Engineer: The target is a bacterial sulfurtransferase of the TusA family, and the binder is a nanobody.

Target sequence: MSAPDRPGVTRRLDTRGSYCPRPVIDTDKAMRELAAGEVLEVLADDIGVKLDLPAWCRAHRQRLLAVEEEGRLIRVLIMKVGDSP

Starting nanobody: EVQLVESGGGVVQPGGSLRLSCVASRIDISDLIMAWYRQTPGNQRDWLATILSDGETVYADSVKGRFTVSRDNAKNTVYLQMNSLRPEDTALYYCRDILYNYWGQGTLVTVSS

Modelled complex:
């Protein structure tokens, strides 16, 4: 099932077809480019993302907003927080 | 049509407090992620605070400890309690639905002696 559009997110990162560690690496790169309050949507189909992205958020002090699943599609919303624009 | 309507802005002295309200219509905020922003003339909107559907909150460093966001899902309303206000808090304040990108029209807060 296709992921519904989320026009309020700042950037959408599609990592479907990738496996650990690629989705986390790409998330890290994308998040470095966001300013505080901006939201990254990560699309994934690697189940490891459900553990790895929340752990990444805790380690980097960014806020996990949502983890949603439908079939194999995993959608993760992460908000940029803190001192770095 | 979906509407977010802010109210509660006004003129206040430095050190004072205001409580802003954001009432939503034609959308149920219970499952939404709601946020407050502010804007001064000539600048981009600055993010201030976000409240998740489960009530968890996150704040920009510039307002942490002074501002509190809350929600009342029964009234379909989000609040921003602003304490210890400073002249630099003078701005047009907006509420926003993060997921579907609805914005209110803003309520003006002026902090001056």
């Amino acid at each position: 099932m296709s992921a519904p559009d989320r026009p309020g997110v700042t950037r959408r990162l599609d990592t479907r077809g990738s496996y650990c560690p690629r989705p986390v690496i790409d998330t890290d790169k994308a998040m470095r480019e966001l300013a505080a309050g901006e939201v990254l949507e990560v699309l994934a189909d690697d189940i490891g993302v459900k553990l790895d992205l929340p752990a990444w958020c805790r380690a980097h002090r960014q806020r996990l907003l949502a983890v949603e699943e439908e079939g194999r599609l995993i959608r993760v919303l992460i908000m940029k927080v803190g001192d770095s624009p | 049509e979906v509407q977010l309507v802010e109210s509660g802005g006004g003129v206040v002295q430095p050190g004072g407090s205001l409580r802003l309200s954001c009432v939503a219509s034609r959308i149920d905020i219970s499952d939404l992620i709601m946020a407050w922003y502010r804007q001064t003339p000539g600048n981009q909107r600055d993010w201030l605070a976000t409240i998740l559907s489960d009530g968890e909150t996150v704040y920009a460093d510039s307002v942490k400890g002074r501002f509190t966001v809350s929600r009342d899902n029964a009234k379909n309303t989000v609040y921003l309690q602003m304490n210890s206000l400073r002249p630099e808090d003078t701005a047009l304040y907006y509420c926003r639905d993060i997921l579907y990108n609805y914005w209110g029209q803003g309520t003006l807060v002026t902090v001056s002696s």

How does the starting design sit?

Analyst: All structures and binding effects here are computed, and none is measured. Numbering runs sequentially along each chain, without an antibody scheme. The nanobody's Ile33 in CDR1 and Leu52 in CDR2 rest against target Leu65, while framework Trp47 covers target Ala36, Gly37 and Met79. In CDR2, Thr50 meets target Met79, Val58 meets target Val81, Glu56 forms a salt bridge with target Arg63, and Thr57 shares a backbone hydrogen bond with that arginine. Framework Asp61 lies near the like charge of target Asp83. In CDR3, Arg96 and Leu99 hydrogen-bond to the backbone of target Gly8, Asn101 lies against that glycine, and Leu99 also contacts target Arg6.

Engineer: What does I33T/Y100W do?

Analyst: It is expected to enhance affinity and becomes the baseline. Tyr100 in CDR3 only grazed target Pro7, whereas the larger tryptophan settles against it, a common pairing of aromatic and proline rings. Binder Trp47, Ile98 and Leu99 also gain contacts with target Val81, Met79 and Leu77, respectively. These gains may outweigh Thr33's looser hold on target Leu65.

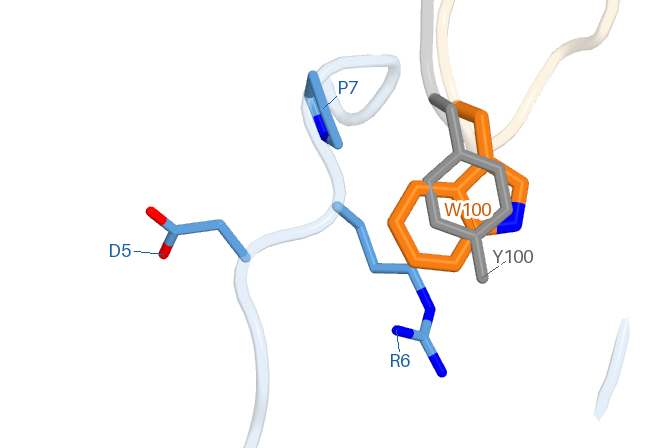
Y100W beside target Asp5, Arg6 and Pro7, with the old side chain gray, the new one orange and target residues blue. Dashes in these pictures mark polar contacts in a single prediction; the text follows the consensus of the predictions, so the two can differ.

Engineer: And T57I/L99M?

Analyst: Computed binding goes down sharply, and the model finds no reliable placement. In the baseline, Thr57 brushes target Arg63, while Leu99 nestles against target Arg6 and Leu77. Methionine could keep the backbone bond to target Gly8, but may fit less snugly than branched leucine. Either substitution could be responsible.

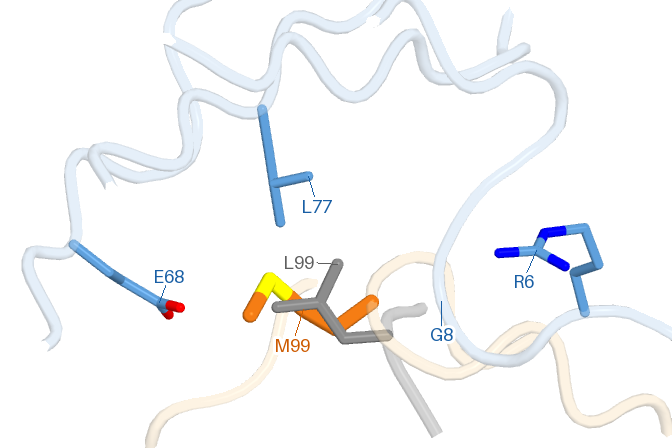
L99M with target Arg6, Gly8, Glu68 and Leu77.

Engineer: What about D31E/L32R in CDR1?

Analyst: The modelled interaction gets stronger, so both substitutions join the baseline. Neither position touches the target consistently, before or after. Binder Val58 actually loses contact with target Arg63, as does Ile98 with target Met79, so the contacts don't explain the gain.

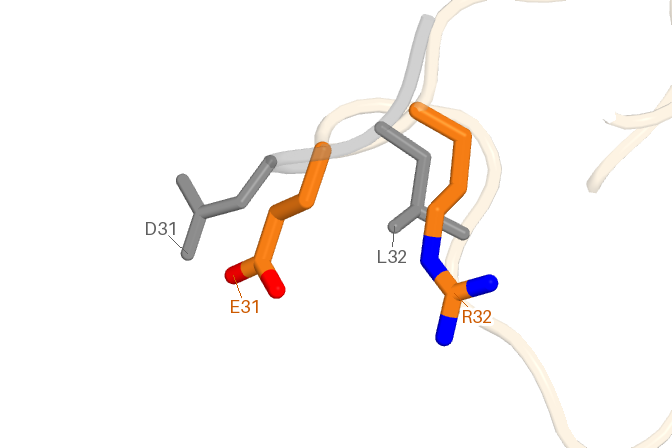
D31E/L32R, with no target residue close enough to draw.

Engineer: How does E56I/Y59I in CDR2 fare?

Analyst: It is expected to hurt, and the baseline stays. Glu56 paired with the positive charge of target Arg63, which uncharged isoleucine only skims. Position 59 gives up a faint touch on target Val81. The missing salt bridge is a plausible cost, even though binder Val58 regains contact with that arginine.

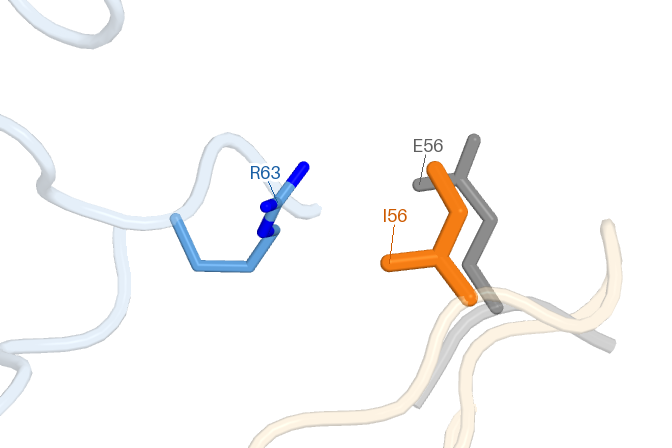
E56I next to target Arg63.

Engineer: What happens with T33I/I98T?

Analyst: Computed binding goes up substantially, making this the baseline. The restored Ile33 again presses on target Leu65, a better hydrophobic match than threonine offers. In CDR3, Thr98 keeps light contact with target Gly8 and Val39 but no longer reaches Met79, and neighboring Leu99 now leans on target Val39. Both changes may contribute.

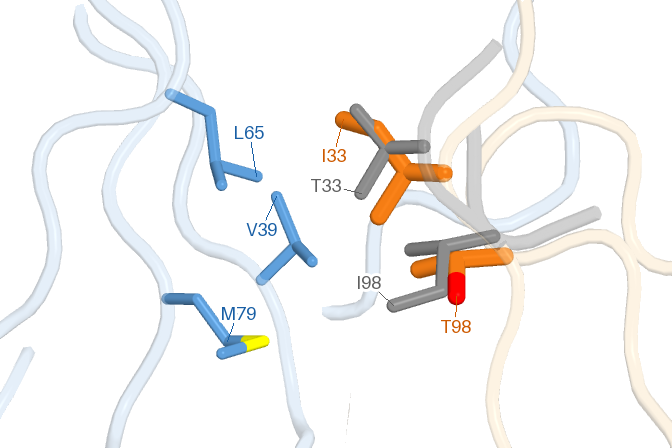
T33I/I98T with target Val39, Leu65 and Met79.

Engineer: What is the prediction for T50K/L52F?

Analyst: It is predicted to be very damaging, leaving no convincing bound arrangement. Thr50 and Leu52 sit against target Met79 and Leu65. Lysine would bring a long, charged chain to that greasy surface, and phenylalanine a rigid ring that may not fit.

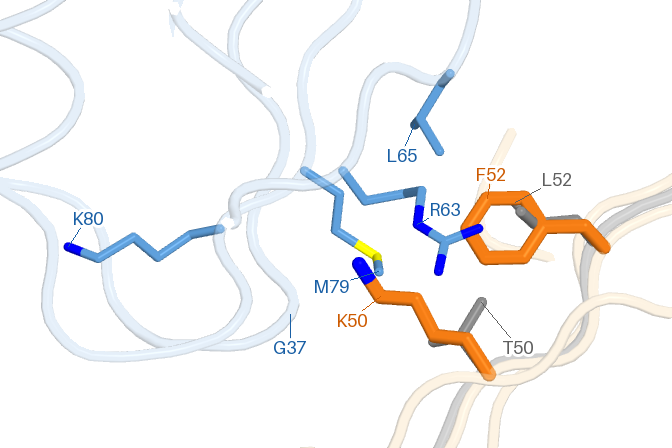
T50K/L52F laid onto the baseline pose, near target Arg63, Leu65 and Met79.

Engineer: And R32Y/I33V?

Analyst: The modelled interaction gets much weaker, and the binder's position becomes uncertain. Valine is one carbon shorter than Ile33 and may reach target Leu65 less well. Arg32 had no lasting target contact, but replacing it could alter the shape of CDR1, so the loss can't be pinned on valine.

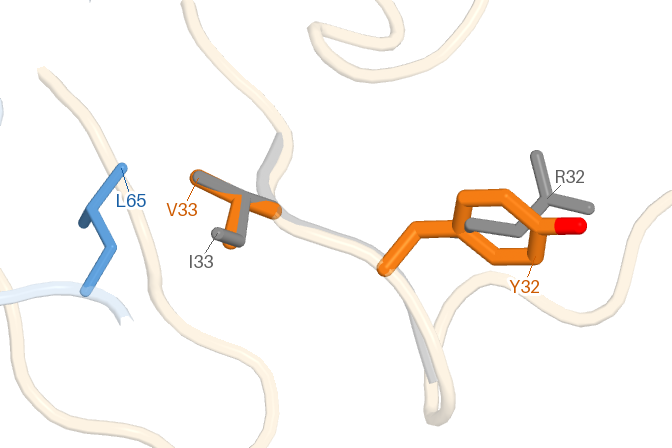
R32Y/I33V laid onto the baseline pose, beside target Leu65.

Engineer: What comes of I33M/L52E?

Analyst: It is expected to reduce affinity greatly. Met33 still contacts target Leu65, but position 52 trades that leucine for a salt bridge to target Arg63. The nanobody repositions, and its framework Tyr37 loses a baseline hydrogen bond to the backbone of target Gly37. The new charge pair apparently cannot make up for the disturbed fit.

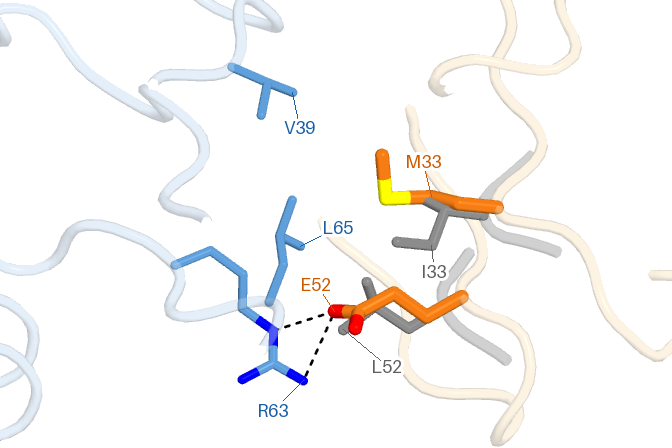
I33M/L52E with target Val39, Arg63 and Leu65.

Engineer: How about V58H/N101D?

Analyst: Computed binding goes down. His58 keeps valine's contacts with target Met79 and Val81 and adds Arg63, while Asp101 lies against target Gly8 as asparagine did. However, binder Tyr37 again loses its hydrogen bond. The bulkier ring or the added charge may unsettle the fit.

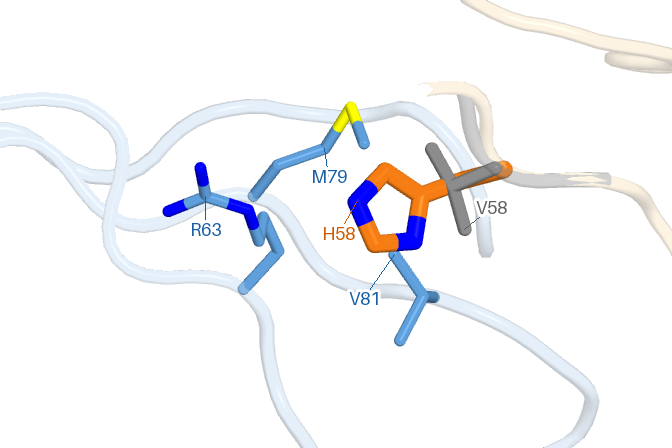
V58H among target Arg63, Met79 and Val81.

Engineer: Where does E31L/I33T leave things?

Analyst: It is expected to hurt badly, with no trustworthy docking. Glu31 had no regular partner on the target, while Ile33 covered target Leu65. Threonine probably weakens that cover, yet earlier baselines docked with Thr33. Leu31 or the changed surroundings may therefore matter too.

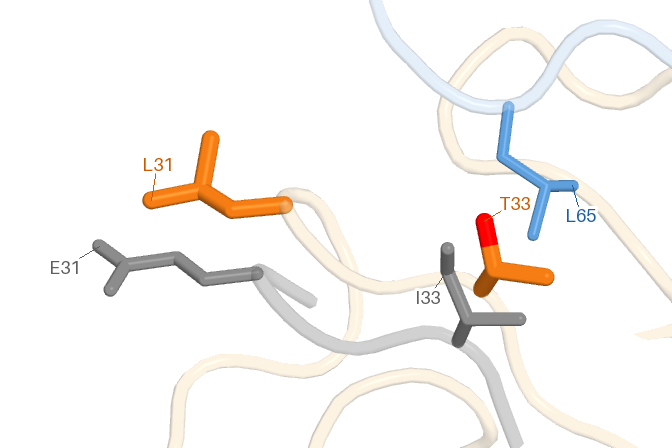
E31L/I33T with target Leu65.

Engineer: What does R96Y/L99R do in CDR3?

Analyst: The modelled interaction weakens greatly, and no binding mode emerges with confidence. Tyrosine is unlikely to reproduce Arg96's hydrogen bond to the backbone of target Gly8. Arginine at 99 could retain its own backbone bond there, but would put a charge where leucine met hydrophobic target Val39.

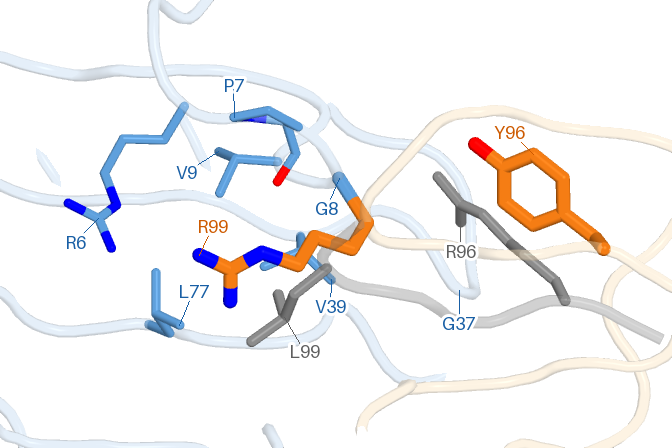
R96Y/L99R with target Arg6, Gly8, Val39 and Leu77.

Engineer: And T50G/N101T?

Analyst: This variant is predicted to be highly damaging and has no dependable placement. Glycine removes the side chain that met target Met79 and makes the backbone more flexible. Threonine branches closer to the backbone than Asn101, which may suit the spot beside target Gly8 poorly.

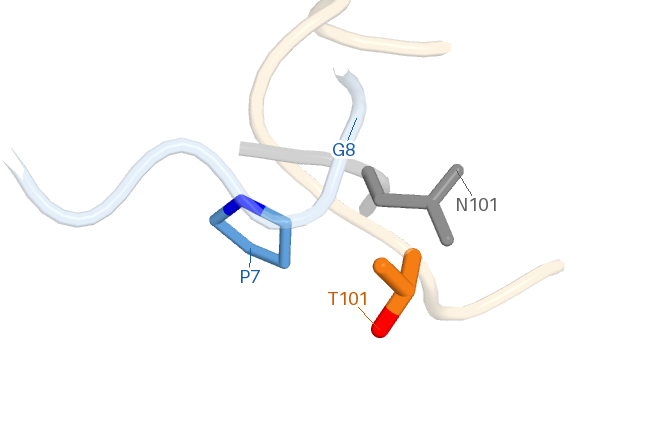
N101T laid onto the baseline pose, beside target Pro7 and Gly8.

Engineer: What about T50M/W100N?

Analyst: Computed binding falls steeply. Met50 keeps contact with target Met79 and reaches Leu65 too. Trp100 lightly touched target Asp5, Pro7 and Gly8, whereas the small, polar asparagine brushes only Pro7 and Gly8, and binder Leu99 comes away from target Val39. The tryptophan may help position CDR3, or methionine may crowd the interface.

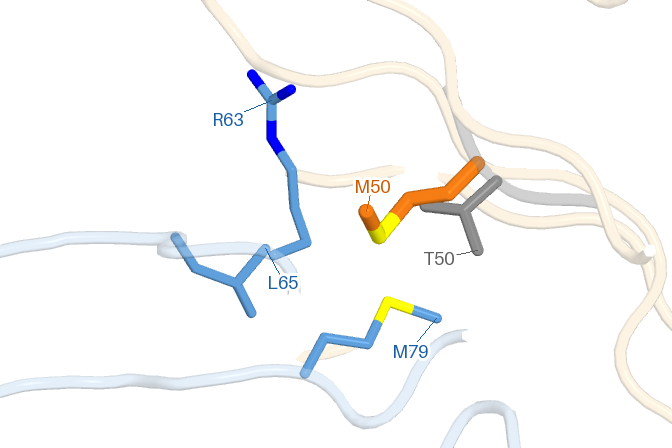
T50M with target Arg63, Leu65 and Met79.

Engineer: How does I33W/L52R compare?

Analyst: It is expected to reduce affinity severely, and the model cannot settle on a complex. Both of the binder's aliphatic partners for target Leu65 are replaced at once. Tryptophan may be too bulky, and arginine could be repelled by nearby target Arg63.

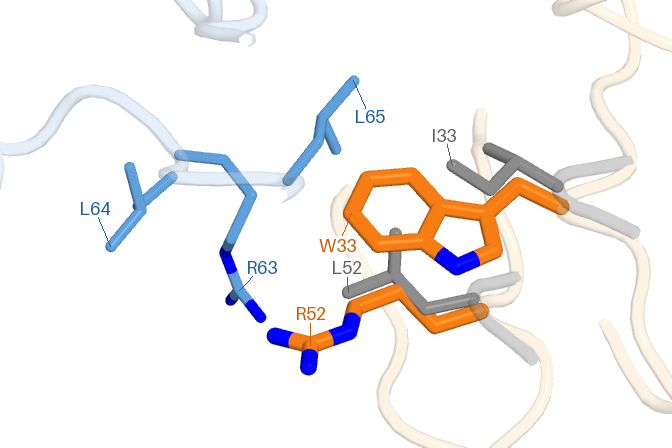
I33W/L52R laid onto the baseline pose, with target Arg63, Leu64 and Leu65.

Engineer: What follows from L52Y/V58G?

Analyst: The modelled interaction becomes far weaker, with the docking left unresolved. Tyrosine puts a large ring where leucine fitted against target Leu65, and glycine strips away the side chain covering target Met79 and Val81. Crowding at one spot and a gap at the other could each contribute.

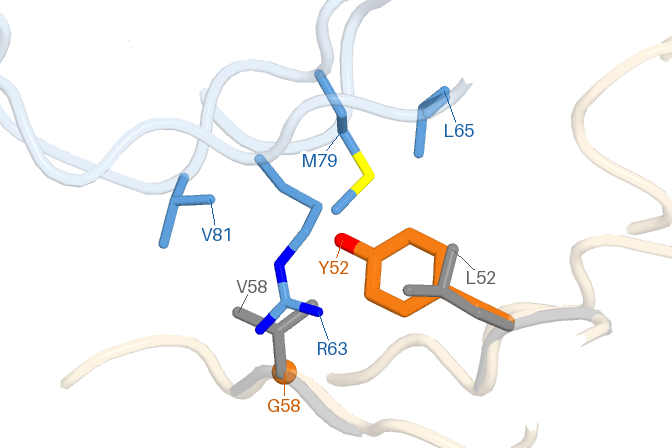
L52Y/V58G laid onto the baseline pose, with target Arg63, Leu65, Met79 and Val81.

Engineer: And L99E/W100Y?

Analyst: It is predicted to be strongly damaging. Glu99 lies against target Gly8 but lacks leucine's backbone bond to it and its contact with target Val39, while Tyr100 drifts off the target. The nanobody sits differently: its Arg96 forms a salt bridge with target Glu38, and its Tyr37 switches backbone partners from target Gly37 to Ala36. Binder Ile33 and Val58 leave target Leu65 and Val81. The new polar contacts seem a poor exchange for the hydrophobic ones.

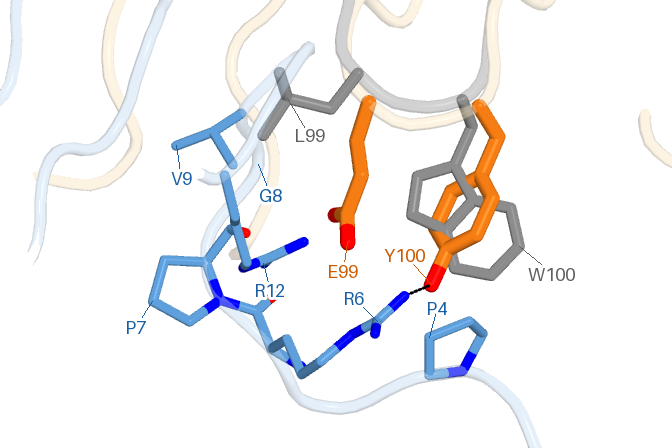
L99E/W100Y with the baseline binder laid onto the new pose, near target Arg6, Pro7, Gly8 and Val9.

Engineer: Which design is best overall?

Analyst: The baseline reached with T33I/I98T. It differs from the start by D31E/L32R/I98T/Y100W, with Ile33 back in place. Its predicted binding is much stronger than the starting design's, and its interface is modelled with confidence.

Final nanobody: EVQLVESGGGVVQPGGSLRLSCVASRIDISERIMAWYRQTPGNQRDWLATILSDGETVYADSVKGRFTVSRDNAKNTVYLQMNSLRPEDTALYYCRDTLWNYWGQGTLVTVSS

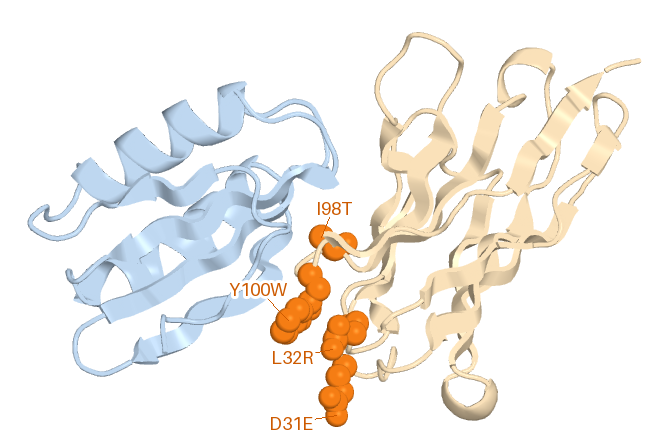
The whole final complex, with the target pale blue, the binder pale orange and side chains that differ from the start as orange spheres.

Engineer: What does this target want from a binder?

Analyst: The predictions favor closely fitting, mostly hydrophobic side chains over its strands. That means binder Ile33 and Leu52 on target Leu65, compact Thr50 on target Met79, Val58 on target Met79 and Val81, and broad Trp47 spanning target Ala36, Gly37, Met79 and Val81.

At the target's loop around Gly8, they favor backbone hydrogen bonds from binder Arg96 and Leu99, with that leucine also reaching target Val39, a large aromatic at 100 and neutral Asn101 alongside. Binder Tyr37's bond to target Gly37 appears worth preserving, as does an acidic residue at 56 near target Arg63. Binder Glu31, Arg32 and Thr98 accompany predicted gains without a clear contact explanation.

Substitutions came in pairs, so these individual preferences are inferences. The predictions argue against adding charge or bulk at binder positions 50 and 52, putting a charge at 99, or cutting 50 or 58 down to glycine. They also disfavor gaining a salt bridge at the expense of the hydrophobic fit.